The target is a single-stranded DNA-binding protein from Oscillospiraceae: MLFNNSSNKIRIIGFLVSEVKIINAYAIEFLIAVPRKVKKGEQGFNDVFTVYANEASTISFAKNHLHKGCVVVAKGELRTFTDKSVKICSSDITISSQNK

The starting design is a 93-residue minibinder: DEEARSRIILRLLAENGVDPRRPSAVIDVGDETALLFVDRRGRLYLARIAPLDRRGERLRVRLYRVDDRGNSRPIASARVRVADLDAARLRAQ

A model of the two together, with the target as the first chain:
């Protein structure tokens, strides 16, 4: 008998390019940009992801502490929404203090 | 030396008509360093610093404006020598 466990775990570090958008009383979103290593001589690119949060303490943290330009570590999972968009759903967001 | 790099990048930003605050964060991207700046109006800038030689004696700084969708638009590029950074740091002390 074989048992397989599914896995859907995401950890990213990037910076907010937008303010936190309040979707409703139970959800927020924001855009996070992750700088990408590019080939020598090429222009730099960012990968951009939507982070979605619907857990009360995460929403409160985001509203009180996150603003455009913050560098964060977001842990969560990828979720497909009914419009077929994919977002990082996170209940674990921390501000990264890599400055010095 | 991240502080010395920040000073050169702040000067480069000023030369291009940008008046940012001190860098808000440092992000390592492979062998590159990215410095994130937010100006007084909330506009985002990213300075990507890459070594030009194996000894790291020369660096390329590429400066980008980052829009609210995360797209980077290049605004300036410069080559700097680490010796120039060290001299500026010594005078500032």
């Amino acid at each position: 008998m074989l048992f397989n466990n599914s896995s859907n775990k995401i950890r990213i570090i990037g910076f907010l390019v937008s303010e936190v958008k309040i979707i409703n009383a139970y959800a927020i979103e924001f855009l996070i940009a992750v700088p990408r290593k590019v080939k020598k001589g090429e222009q730099g690119f960012n990968d951009v992801f939507t982070v979605y949060a619907n857990e009360a303490s995460t929403i409160s943290f985001a509203k009180n502490h996150l603003h455009k330009g913050c560098v964060v570590v977001a842990k969560g999972e990828l979720r497909t929404f009914t419009d077929k968009s994919v977002k990082i759903c996170s209940s674990d967001i921390t501000i990264s203090s890599q400055n010095k | 030396d991240e502080e010395a790099r920040s000073r050169i990048i702040l000067r480069l930003l000023a030369e291009n008509g940008v008046d940012p605050r001190r860098p808000s964060a440092v992000i390592d991207v492979g062998d590159e360093t990215a410095l994130l700046f937010v100006d007084r109006r909330g506009r985002l800038y990213l300075a990507r610093i890459a070594p030009l030689d194996r000894r790291g004696e020369r660096l390329r700084v590429r400066l980008y404006r980052v829009d609210d969708r995360g797209n980077s638009r290049p605004i300036a590029s410069a080559r700097v020598r680490v010796a120039d950074l060290d001299a500026a740091r010594l005078r500032a002390q």

The site combines a strand surface, carrying target F15, P35 and V71, with surrounding loops. Binder I27, L36, L44, L46 and V66 gather around target F15, while binder R48, Y64 and S72 make hydrogen bonds along the target stretch from Q43 to N46. Target K68 and G69 border the nonpolar patch.

All structures and binding effects described here are predicted by computation, not measured. Each design is made from, and compared with, the best one so far, called the template.

## Design 1: R62→Q

R62→Q, in binder strand 4, is predicted to be neutral. The arginine only grazes target E42 and Q43, and glutamine still grazes E42. The positive charge seems to contribute little here despite the nearby glutamate. The starting design remains the template.

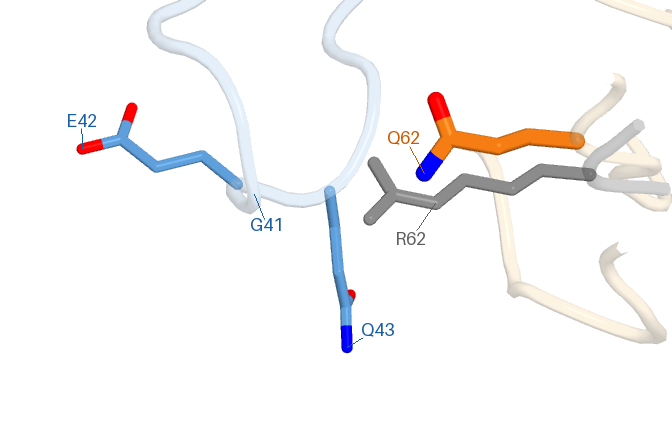
R62→Q, with the old side chain in gray, the new one in orange, and target G41, E42 and Q43 in blue. The close-ups each come from a single predicted structure, whose polar contacts are dashed; the text goes by what most predictions agree on, which may be fewer bonds.

## Design 2: L44→G

L44→G, in binder strand 3, is predicted to weaken binding. Leucine rests against target F15, V17 and K68, whereas the glycine variant cannot be placed on the target with confidence. Losing a side chain that covers this largely nonpolar patch is the likely cost, and leucine stays.

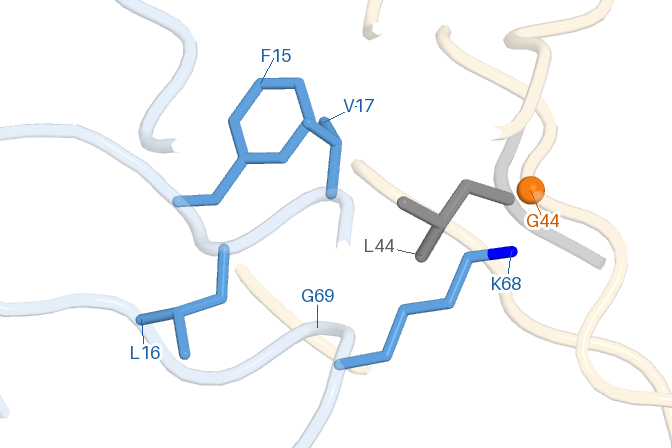
L44→G beside target F15, V17 and K68.

## Design 3: L36→T

L36→T, in binder strand 2, comes out ahead in the prediction. Threonine keeps leucine's packing against target F15 and G69 and adds a hydrogen bond to the G69 backbone. Nearby, binder I27 trades target F15 for I13, and binder V66 loses its contact with F15. A compact side chain with both a methyl and a hydroxyl plausibly suits this boundary between an aromatic ring and polar backbone. This design becomes the template.

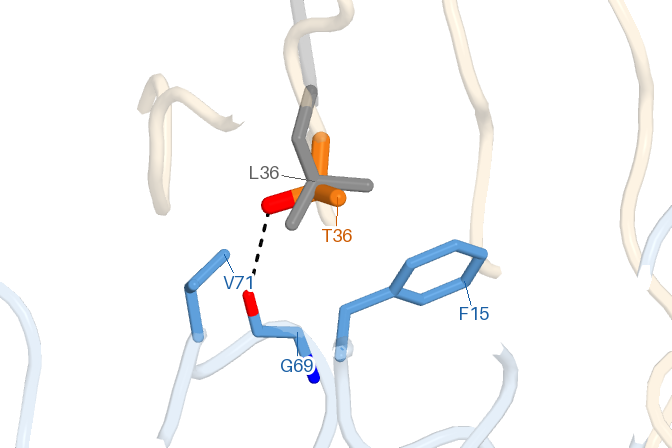
L36→T with target F15, G69 and V71.

## Design 4: L44→R

L44→R is predicted to be strongly deleterious and is dropped. Arginine still meets target F15 but gives up leucine's contacts with V17 and K68. The binder shifts, its T36 parts from target G69, and its G42 loses a backbone hydrogen bond to target K68. A long, positive side chain probably fits poorly between nonpolar residues and a lysine.

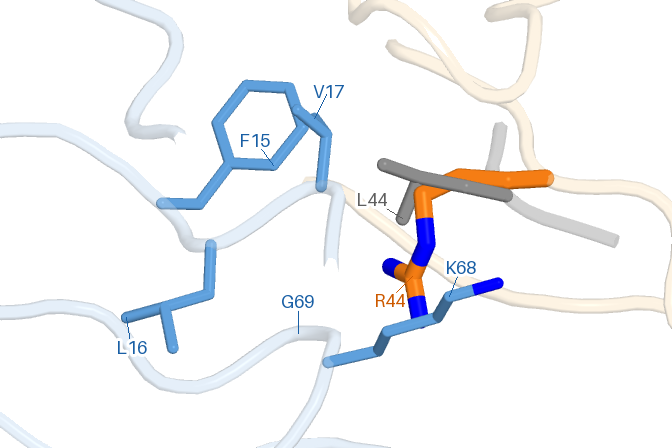
L44→R near target F15, V17, K68 and G69.

## Design 5: T36→R

T36→R falls far behind in the prediction. Like threonine, arginine lies against target F15 and G69 and bonds to the G69 backbone, so the differences are elsewhere. Binder A34 and L46 gain packing on target P35, but binder I27 leaves target I13, and binder R48 and Y64 lose their hold on target G44. Accommodating the bulkier residue may disturb the wider interface. Threonine is retained.

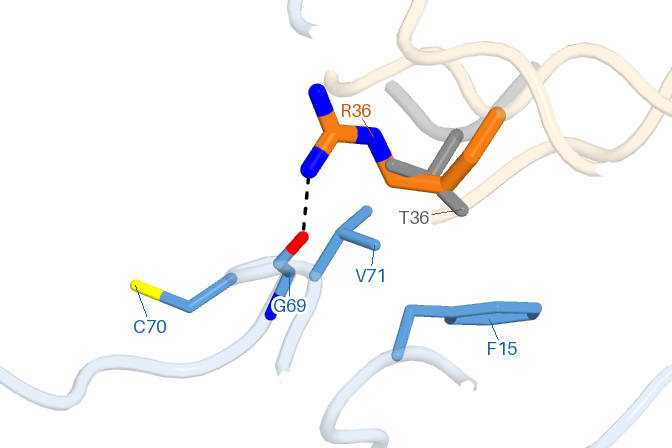
T36→R with target F15, G69, C70 and V71.

## Design 6: S72→P

S72→P, in binder strand 5, leaves predicted binding about the same. Serine's hydrogen bond to target N46 gives way to proline packing against target F45 and N46, and binder V66 regains target F15. The new packing may offset the lost bond. The template is unchanged.

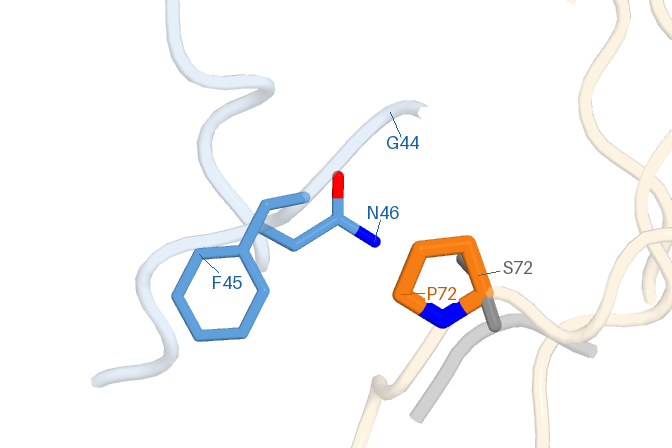
S72→P beside target G44, F45 and N46.

## Design 7: S72→N

S72→N is predicted to strengthen binding. Asparagine preserves serine's hydrogen bond to target N46 and also bonds to the backbone of target G44, probably because its amide reaches farther and can both donate and accept. Elsewhere, binder R62 gains a bond to the target G41 backbone, and binder V66 meets target F15. The template now carries L36→T + S72→N.

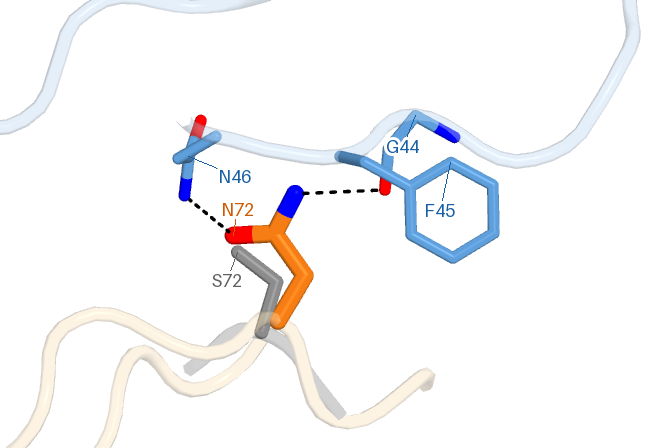
S72→N beside target G44, F45 and N46.

## Design 8: L44→P

L44→P comes out behind in the prediction and is not kept. Proline touches target K68 but misses F15 and V17. Binder T36 loses target G69 and binder I27 loses target I13, although binder D68 gains a salt bridge to target K68. As with glycine and arginine, the likely problem is a failure to cover the patch that leucine spans. Proline also tends to distort strands.

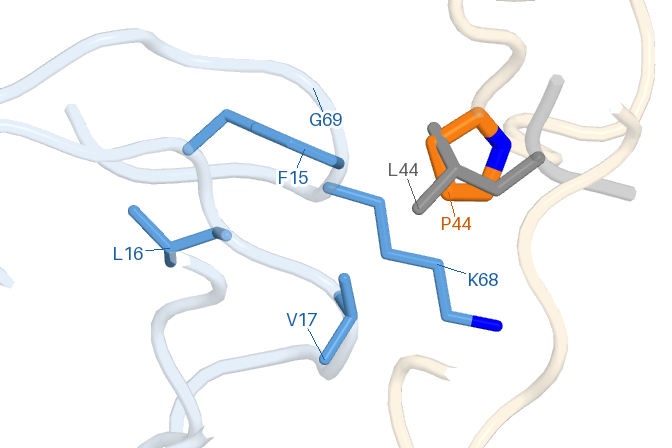
L44→P near target F15, V17, K68 and G69.

## Design 9: V26→P

V26→P, in the binder loop before strand 1, is predicted to be neutral. Valine makes a backbone hydrogen bond to target S97, while proline, which has no backbone NH, only brushes target Q98. Binder A25 moves from target V71 to S97, binder P74 gains target Q43, and binder I27 and T36 lose some packing. These exchanges appear to balance, and valine stays.

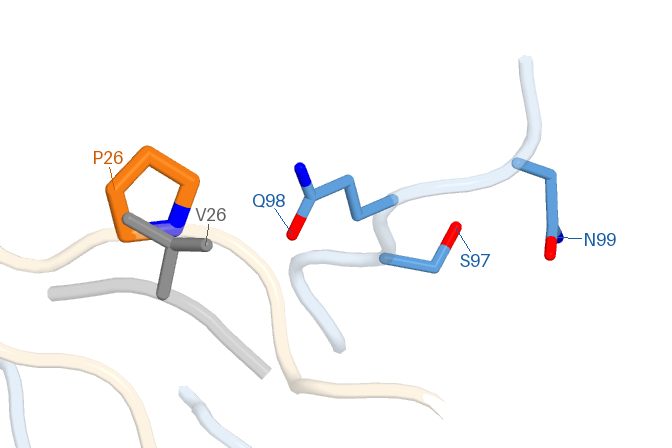
V26→P with target S97, Q98 and N99.

## Design 10: E2→D

E2→D, in binder helix 1, comes out level in the prediction. Neither residue makes a lasting contact with the target, and both are negatively charged, so there is little reason to expect a difference. The template keeps glutamate.

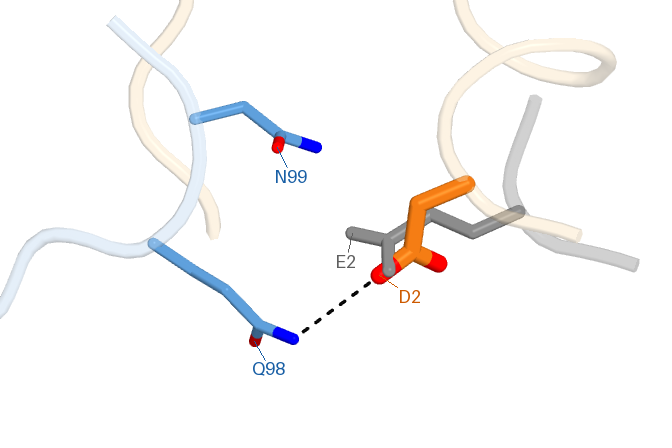
E2→D with target Q98 and N99.

## Design 11: S24→M

S24→M makes no appreciable difference to predicted binding and is not carried forward. In this binder loop, serine skims target N99, whereas methionine settles against target G69. Packing gained by a flexible side chain in a loop is apparently worth little here.

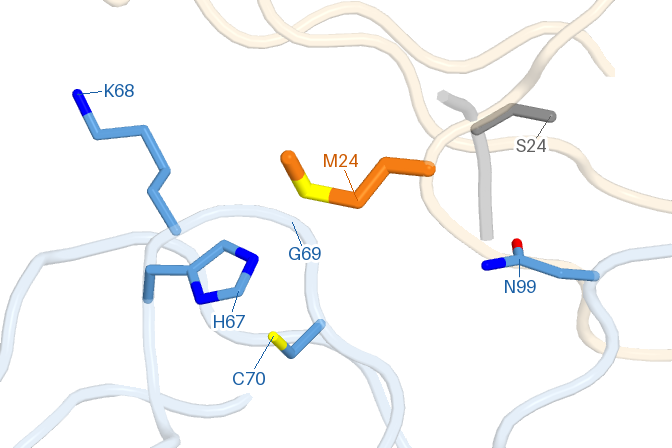
S24→M near target K68, G69 and N99.

## Design 12: D67→R

D67→R, in binder strand 4, is predicted to weaken binding greatly. Aspartate scarcely reaches target V17 and arginine has no stable target partner, so direct contacts do not explain the result. Farther off, binder R48, R62 and Y64 lose contacts with target G44, G41 and Q43, respectively, while binder Y64 and D68 gain packing on target G44 and L31. The charge reversal may alter the binder's own local structure. Aspartate stays.

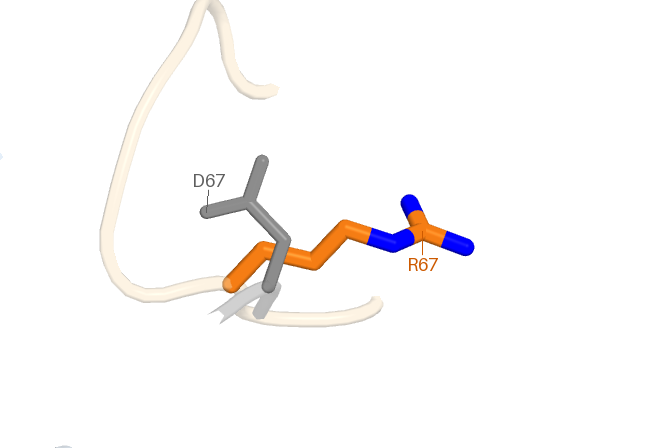
D67→R, with no target residue close enough to be drawn.

## Design 13: S24→E

S24→E is predicted to be neutral. A marginal contact with target N99 becomes an equally marginal one with target G69. The added charge finds no evident partner, and the template is left as it is.

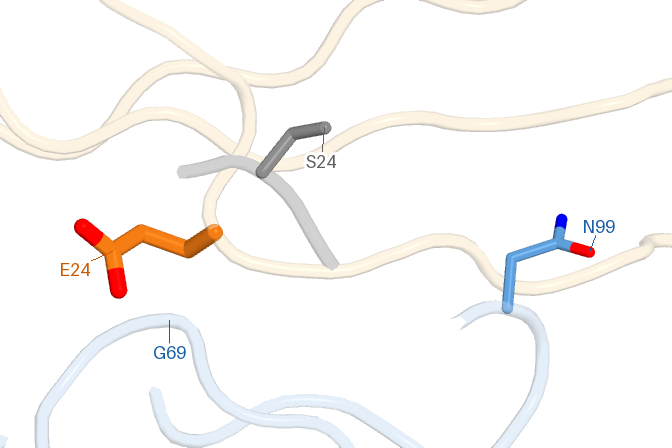
S24→E with target G69 and N99.

## Design 14: P23→A

P23→A, in the same binder loop, is predicted to be beneficial. In the template, proline only grazes target N99. Alanine makes no persistent target contact, and binder R62 loses its bond to the target G41 backbone. These contacts do not account for the gain, though removing proline's constraint might let the loop settle differently. The template becomes L36→T + S72→N + P23→A.

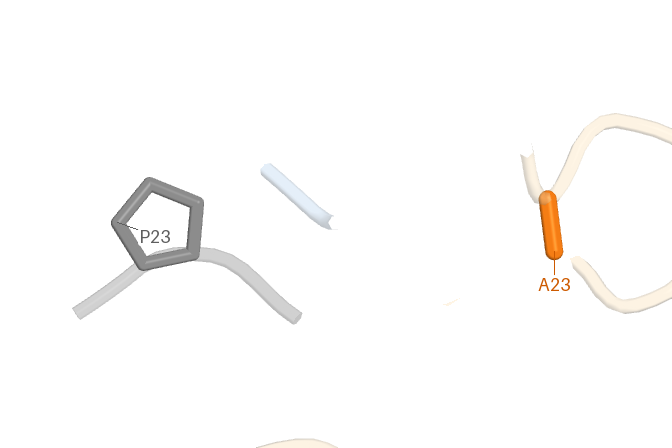
P23→A, with the old binder laid onto the new pose and no target residue near enough to draw.

## Design 15: V29→K

V29→K, in binder strand 1, is predicted to be deleterious. Valine sits against target P35 and K37, but lysine keeps only a faint contact with K37. Binder I27 also loses target G14 and V71, and binder R62 loses its current bond to the target E42 backbone, though binder Y64 gains packing on target G44. Poorer nonpolar fit and repulsion from target K37 could both contribute. Valine is retained.

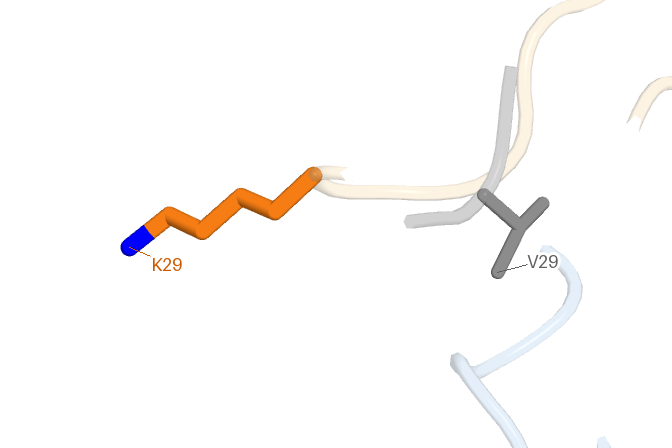
V29→K, with the old binder overlaid on the new pose and no target residue near enough to draw.

## Design 16: G42→Y

With G42→Y, in binder strand 3, the design comes out behind in the prediction. The backbone hydrogen bond to target K68 survives, and tyrosine adds packing against target E19 and K68 and a hydrogen bond to E19. Binder R62 switches from the backbone of target E42 to that of G41. The contacts leave the setback unexplained, but glycine may allow a backbone shape that tyrosine strains. Glycine stays.

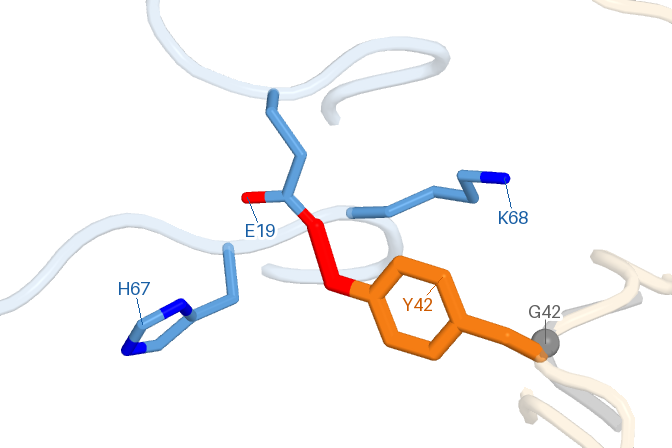
G42→Y beside target E19, H67 and K68.

## Design 17: I27→Y

I27→Y, in binder strand 1, is predicted to weaken binding and is discarded. Isoleucine nestles against target G14, P35 and V71, and tyrosine keeps P35 and V71 but loses G14. A branched aliphatic side chain probably fits this surface better than a long, flat ring with a polar tip.

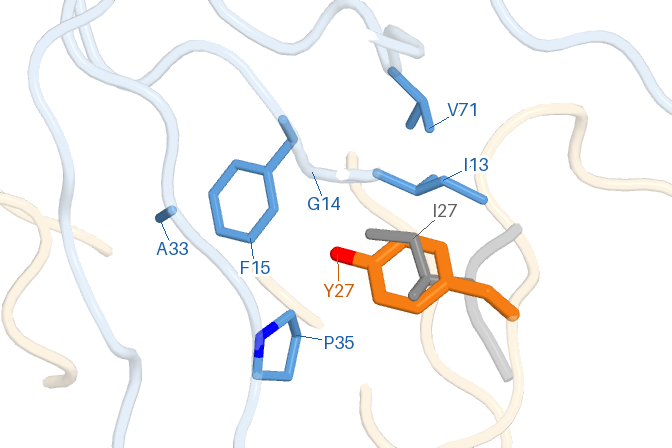
I27→Y among target G14, F15, P35 and V71.

## Design 18: S24→Q

S24→Q comes out about even in the prediction. In the current template, serine makes a backbone hydrogen bond to target S97, while glutamine only skims target S96 through N99. Taken with methionine and glutamate, this suggests a tolerant position. Serine stays.

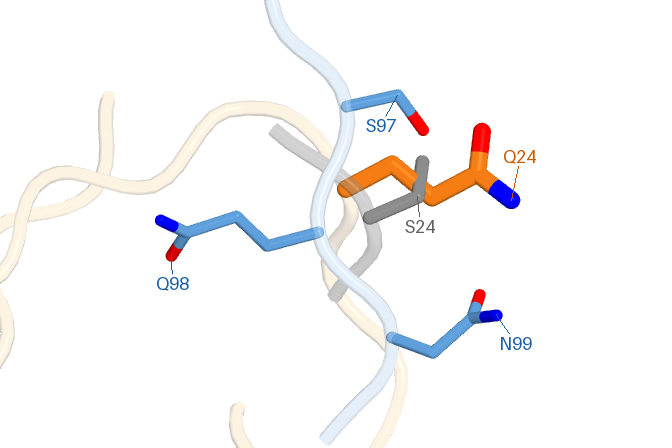
S24→Q with target S97, Q98 and N99.

## What this target wants from a binder

The best design overall is design 14, which carries P23→A + L36→T + S72→N and comes out far ahead of the start in the prediction, with a confidently modelled interface.

Its sequence is: DEEARSRIILRLLAENGVDPRRASAVIDVGDETALTFVDRRGRLYLARIAPLDRRGERLRVRLYRVDDRGNNRPIASARVRVADLDAARLRAQ

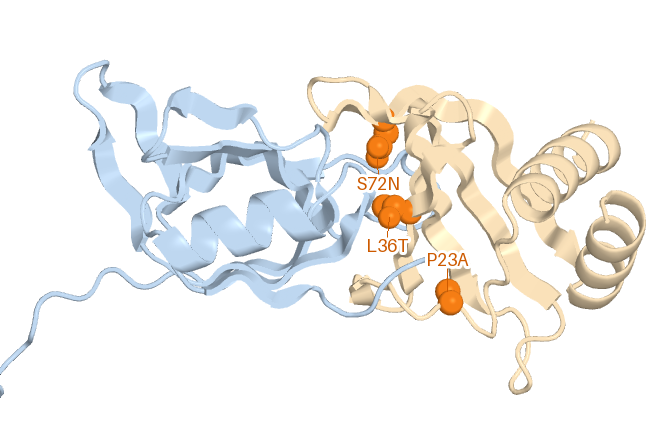
The whole final complex, with the target in pale blue, the binder in pale orange, and the side chains changed by P23→A + L36→T + S72→N as orange spheres.

The predictions favor an aliphatic core. Binder L44 spans target F15, V17 and K68, with binder L46 and V66 also covering F15. Binder I27 fits against target G14, P35 and V71, and binder V29 against target P35 and K37.

Around that core, they favor compact polar side chains that reach the target's backbone: threonine at binder position 36 for target G69, and asparagine at binder position 72 for target G44, alongside its bond to N46. Binder R48 and Y64, neither of them mutated here, hold the target loop from R36 to G44. Glycine at binder position 42, aspartate at 67 and alanine at 23 are preferred over the alternatives tried, possibly for their effects on the binder's own shape, while position 24 accepts varied side chains.

On the binder, the predictions argue against arginine at 36, 44 or 67, lysine at 29, tyrosine at 27 or 42, and glycine or proline at 44. Extra contacts alone do not ensure better predicted binding. The favored pattern is a well-covered nonpolar patch around target F15, edged by short side chains that form hydrogen bonds.